Q: The target is a VOC domain-containing protein: MKILQTLSRLYVNDLTSALEFHEELLGSPAAMRFKIPQIGLELAQIENILLIAGSDEALKPFRSTQATFLVDSLDEFKAYLEEKGAEILRGPNKVPTGKNMTVKHPDGSIVEYVEHSNRPENKK

The starting nanobody, numbered sequentially like the target, is: QVKLQQSGGGLVQPGGSLRLSCAASESIGSLSVMGWYRQAPGNQRELVATITSDGSTDYADSVKGRFTISRDNAKNTVYLQMNNLEPGDTAVYYCNLDLTAVPFLSAPYWGQGTQVTVSS

Co-folded model of the target and the binder:
Amino acid sequence: MKILQTLSRLYVNDLTSALEFHEELLGSPAAMRFKIPQIGLELAQIENILLIAGSDEALKPFRSTQATFLVDSLDEFKAYLEEKGAEILRGPNKVPTGKNMTVKHPDGSIVEYVEHSNRPENKK
Amino acid sequence: QVKLQQSGGGLVQPGGSLRLSCAASESIGSLSVMGWYRQAPGNQRELVATITSDGSTDYADSVKGRFTISRDNAKNTVYLQMNNLEPGDTAVYYCNLDLTAVPFLSAPYWGQGTQVTVSS
């Protein structure tokens, strides 16, 4: 049971300007950029930051989720988190890229847990 | 913005059947999972069944063999056929749509809830 990467989620209204700012601030280019036109969102990853861009209305269902954790085994994390008093708000869902779930930790923080079928390589 | 409209539900005797429906306001395409959750009074919301856009299904152990999830992609609608209902199936049932082919991010959308009551 291992957390492979943690991503801080930053919600913004315009990806282009936020990306330019954060690339300059962190001194690194985005590792990934992805558009989701069906829900009016775009996202980009810069190191351990996940920028999530859209209108305030498009962002509303997501704003309560504060982080994304990439994990090696979603089922092991689910069992552990439930034993520790966390609440599974959604999932686990099987998806083409693996599995995911949304968890409310005992302290009230909300985190998206993601297991990829083909685990990402360490980028170091 | 995607909205989910649920229908169906109601009061039924043990052993009876109900069919729940949930229609999405937008075509979401092939990269979605639809599903049903339920919440009985005093309990946490629990997963009941999921169905991918290509038709793969998954069920909670408590409902296997009794419930069948299906979807009509042309109507953007998911269904839950509930057979041989038991009092323990009494709950508010919530439709869920999740855009899940997105790296690092799930996009969960929820229906308004539909009451199902199984009373002896």

A: All structures and binding outcomes here are computed predictions, not measurements.

Q: What's the likely effect of P108->L in the binder's CDR3?

A: Likely a loss in binding, so the starting design remains the running best. The proline rests against target F62 and R90, and with leucine the binder cannot be placed reliably. Proline's rigid ring may help shape the loop.

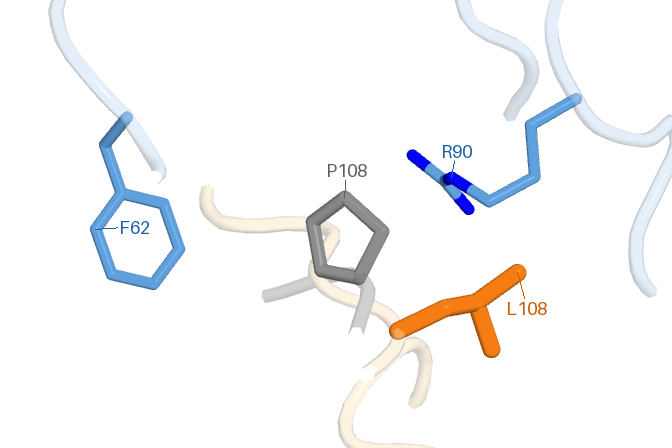
P108->L beside target F62 and R90, with the old side chain gray, the new one orange and target residues blue. The close-ups each come from a single predicted structure, whose polar contacts are dashed; the text follows the consensus of the predictions, so the two can differ.

Q: Does L31->F in CDR1 weaken or strengthen the association with the target?

A: It is predicted to strengthen it, and this variant becomes the running best. Leucine has no consistent contact, whereas phenylalanine lies against target V95 and P96. The larger ring seems to reach a nonpolar patch that leucine misses.

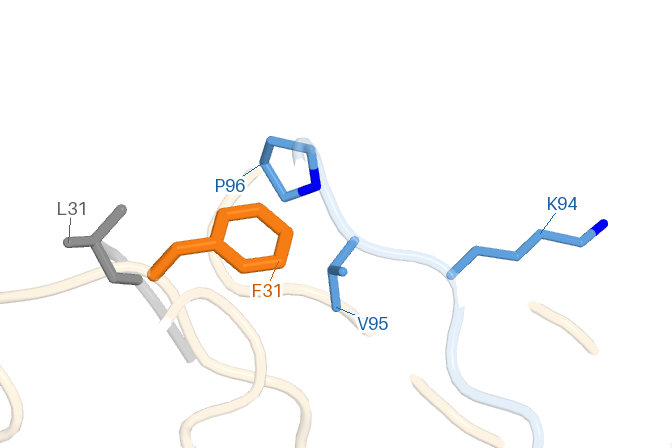
L31->F with target K94, V95 and P96.

Q: How does F104->I in CDR3 alter the interaction?

A: The modelled interaction is enhanced, and the replacement is carried forward. Phenylalanine touches target L7, M32, Q45, L50, L70 and H116 and makes a backbone hydrogen bond to T68. Isoleucine keeps only L50, so the contacts do not explain the gain.

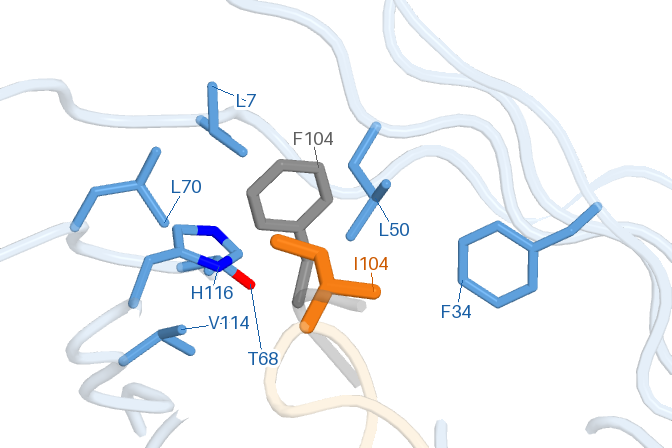
F104->I among target L7, L50, T68, L70 and H116.

Q: Does the L105->F variant bind more tightly than the running best?

A: Yes, it is expected to, and it takes over. At this CDR3 position, leucine meets target I36, L43 and F62. Phenylalanine gives up I36 but adds R9, L41 and I52, suggesting a fuller fit in a largely hydrophobic pocket. Elsewhere, binder I104 gains target L7 and Q45, binder Y109 gains target F62, and binder S106 loses its hydrogen bond to target R90.

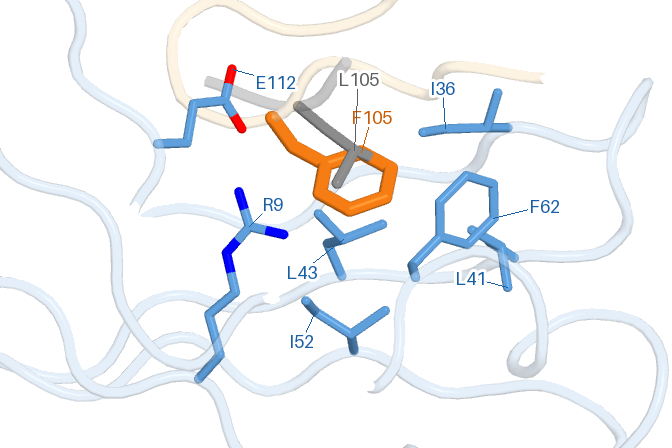
L105->F among target R9, I36, L41, L43, I52 and F62.

Q: Does F31->W sacrifice binding strength?

A: No, predicted strength is about the same, and the running best keeps F31. Both rings lie on target V95 and P96, so the extra bulk in CDR1 apparently finds nothing more to cover.

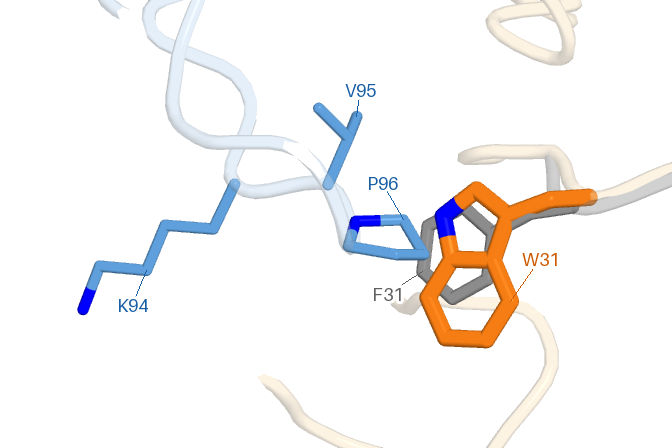
F31->W with target K94, V95 and P96.

Q: Briefly: V33->F in CDR1 and binding?

A: It impairs predicted binding, so valine stays. Valine touches target N93, and phenylalanine extends to K94 and V95 as well. However, binder F31 loses target V95 and P96, and binder P103 loses a backbone hydrogen bond to target H116. The two CDR1 rings may compete for the same target loop.

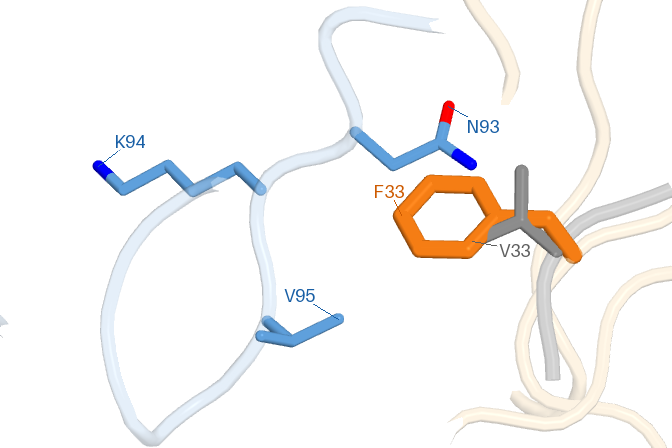
V33->F beside target N93, K94 and V95.

Q: What's the likely effect of D98->L in CDR3?

A: Likely a large loss in binding, and the variant is dropped. Aspartate forms a salt bridge with target R90 and a hydrogen bond to N93. Leucine's side chain can make neither, which may be why no dependable binding arrangement emerges.

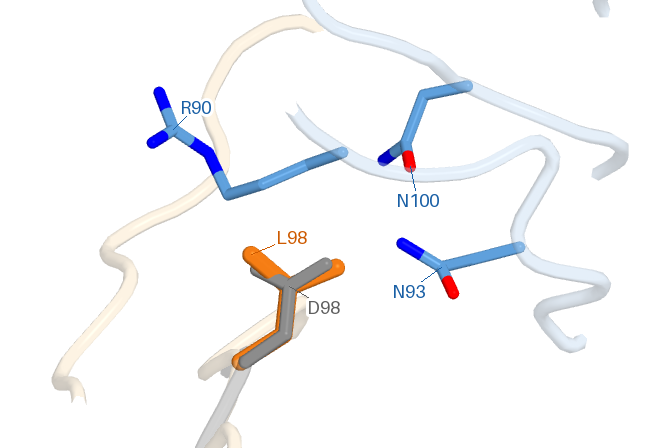
D98->L with target R90, N93 and N100.

Q: Does N96->D, also in CDR3, weaken or strengthen the association?

A: It greatly weakens the modelled association, so asparagine is retained. Asparagine only grazes target R90, while aspartate forms a salt bridge with it. Yet binder F31 loses target V95, and binder S106 loses its hydrogen bond to target N100. A second negative charge near binder D98 may unsettle the polar network, outweighing the new bridge.

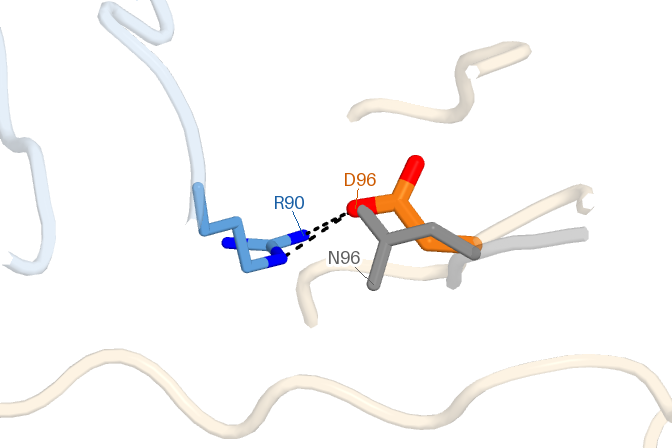
N96->D next to target R90.

Q: How does I104->F alter the interaction?

A: The computed interaction is enhanced, making this the running best. Isoleucine touches target L7, Q45 and L50. The restored phenylalanine contacts L7, Q45, T68, L70 and H116, with backbone hydrogen bonds to R9 and T68, although binder P103 loses its hold on target H116. Isoleucine is favored beside binder L105 and phenylalanine beside F105, so the preference here appears to depend on the neighbor.

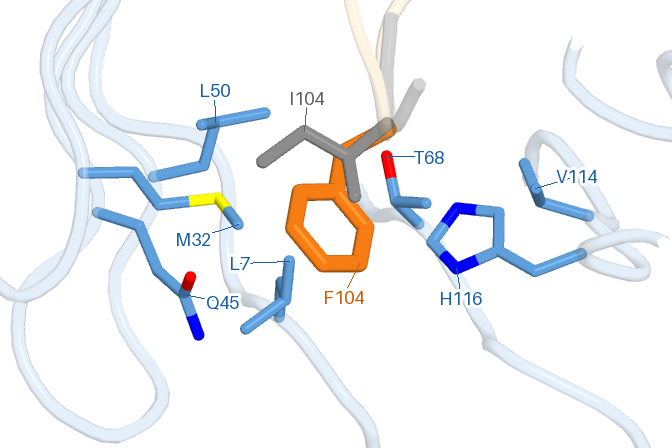
I104->F among target L7, Q45, L50, T68 and H116.

Q: Does the P108->K variant bind more tightly than the running best?

A: No, predicted binding is far weaker, and proline stays against target F62 and R90. The lysine variant has no trustworthy placement. Its positive charge may be unwelcome near R90, but leucine also does worse here, suggesting that proline's shape itself matters.

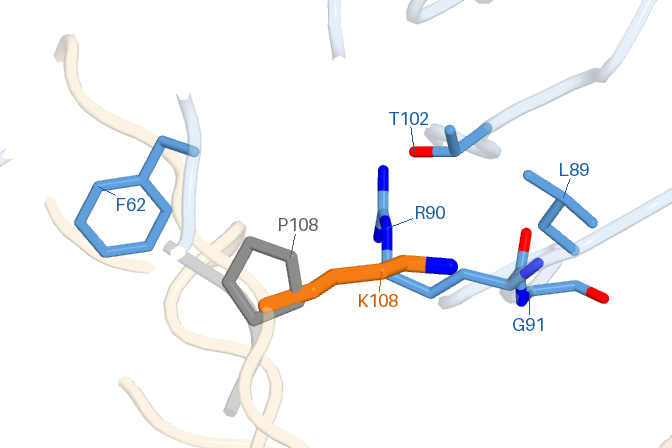
P108->K laid onto the earlier design's pose, with target F62, L89, R90 and G91.

Q: Does F105->A sacrifice binding strength?

A: Yes, a great deal of predicted strength is lost, so F105 is kept. Its ring sits among target R9, I36, L41, L43, I52 and F62, while with alanine the binder's position is uncertain. Together with the leucine result, this suggests a pocket that rewards being filled.

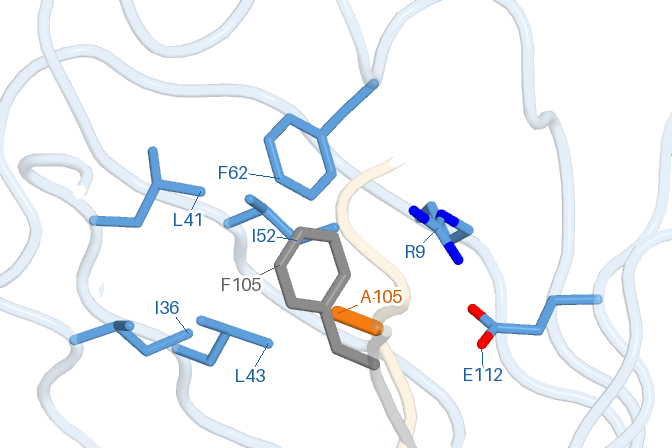
F105->A among target R9, I36, L41, L43, I52 and F62.

Q: Briefly: S106->Y in CDR3 and binding?

A: It severely impairs modelled binding and is not adopted. Serine's side chain hydrogen-bonds to target N100 and E112. Tyrosine keeps the backbone bond to E112 but trades those side-chain bonds for one to target T97 and for packing against N100, E112 and V114. Binder F104 also gains target M32 and loses its backbone bond to R9. Bulk seems a poor substitute for serine's close polar fit.

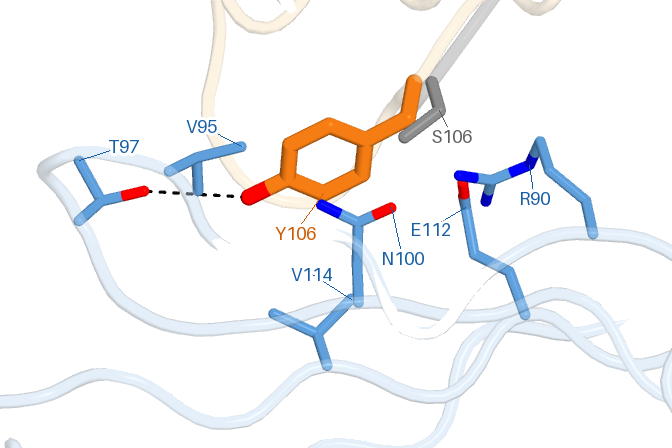
S106->Y with target T97, N100, E112 and V114.

Q: What's the likely effect of S106->E?

A: Likely a large loss in binding, leaving serine in place. Serine's bonds to target N100 and E112 give way to a complex too uncertain to describe. Glutamate may repel E112, and like tyrosine it may simply be too large.

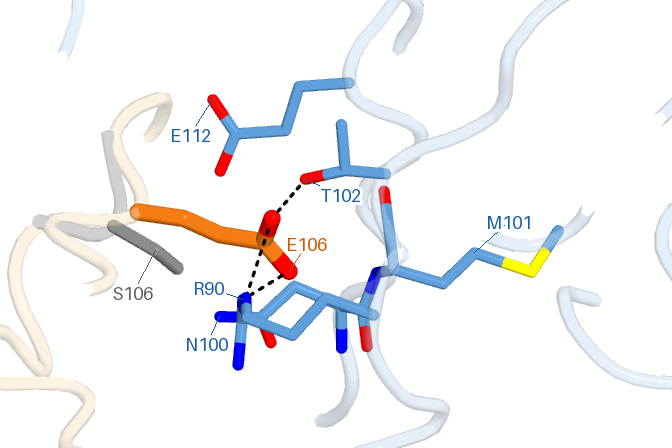
S106->E with target R90, N100 and E112.

Q: Does A107->G in CDR3 weaken or strengthen the association?

A: It is expected to weaken it sharply, so alanine remains. Alanine leans on target F62, and the glycine variant finds no convincing fit. Removing the methyl group may both cost that contact and loosen the loop.

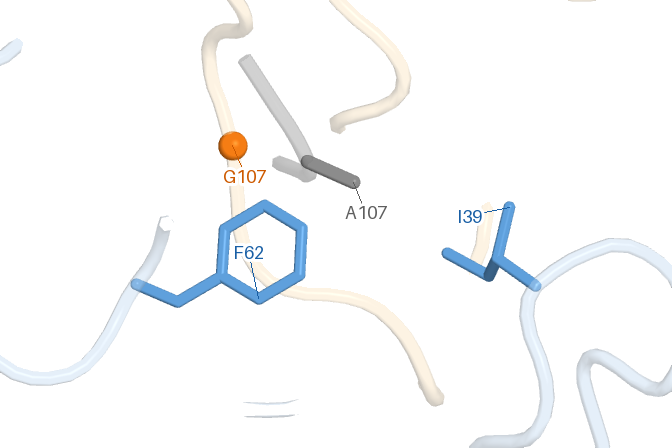
A107->G laid onto the earlier design's pose, with target I39 and F62.

Q: How does I28->Q in CDR1 alter the interaction?

A: It leaves the predicted interaction essentially unaltered, and the running best stands. Isoleucine makes no lasting contact and glutamine just brushes target Q38, consistent with a position at the edge of the interface.

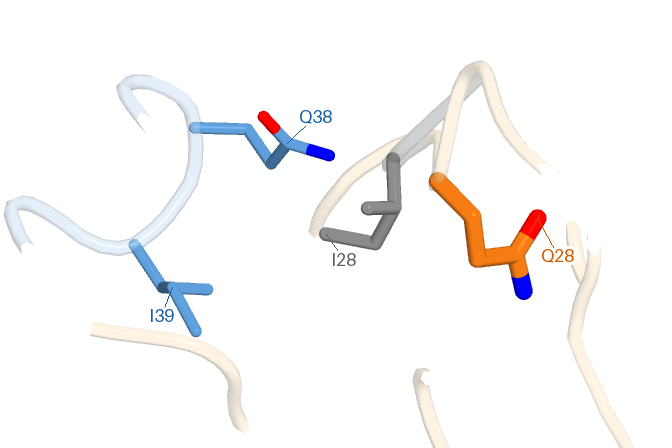
I28->Q near target Q38 and I39.

Q: Which design is best overall?

A: The one carrying L31->F and L105->F, with position 104 back at its original phenylalanine. It is predicted to bind far better than the start, through a confidently modelled interface. Its sequence is: QVKLQQSGGGLVQPGGSLRLSCAASESIGSFSVMGWYRQAPGNQRELVATITSDGSTDYADSVKGRFTISRDNAKNTVYLQMNNLEPGDTAVYYCNLDLTAVPFFSAPYWGQGTQVTVSS

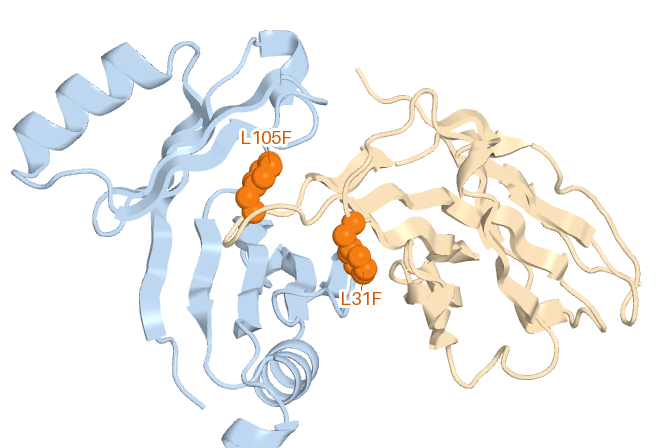
The whole final complex, target pale blue and binder pale orange, with the side chains that differ from the start as orange spheres.

Q: What does this target want from a binder?

A: The predictions favor a CDR3 that lays aromatic rings against the target's strands: F105 in the pocket around target L41, L43 and I52 and, given that neighbor, F104 against target L7, L70 and H116. In CDR1, they favor an aromatic at 31 over target V95 and P96, where phenylalanine is enough.

They also favor specific polar partners, with binder D98 pairing with target R90 and N93, and a small S106 bonding to target N100 and E112. Binder A107 and P108 rest on target F62 and probably keep the loop in shape.

The changes to avoid in the binder are a bulky ring at 33, a negative charge at 96, loss of the acid at 98, a small side chain at 105, a large or acidic one at 106, glycine at 107 and loss of the proline at 108.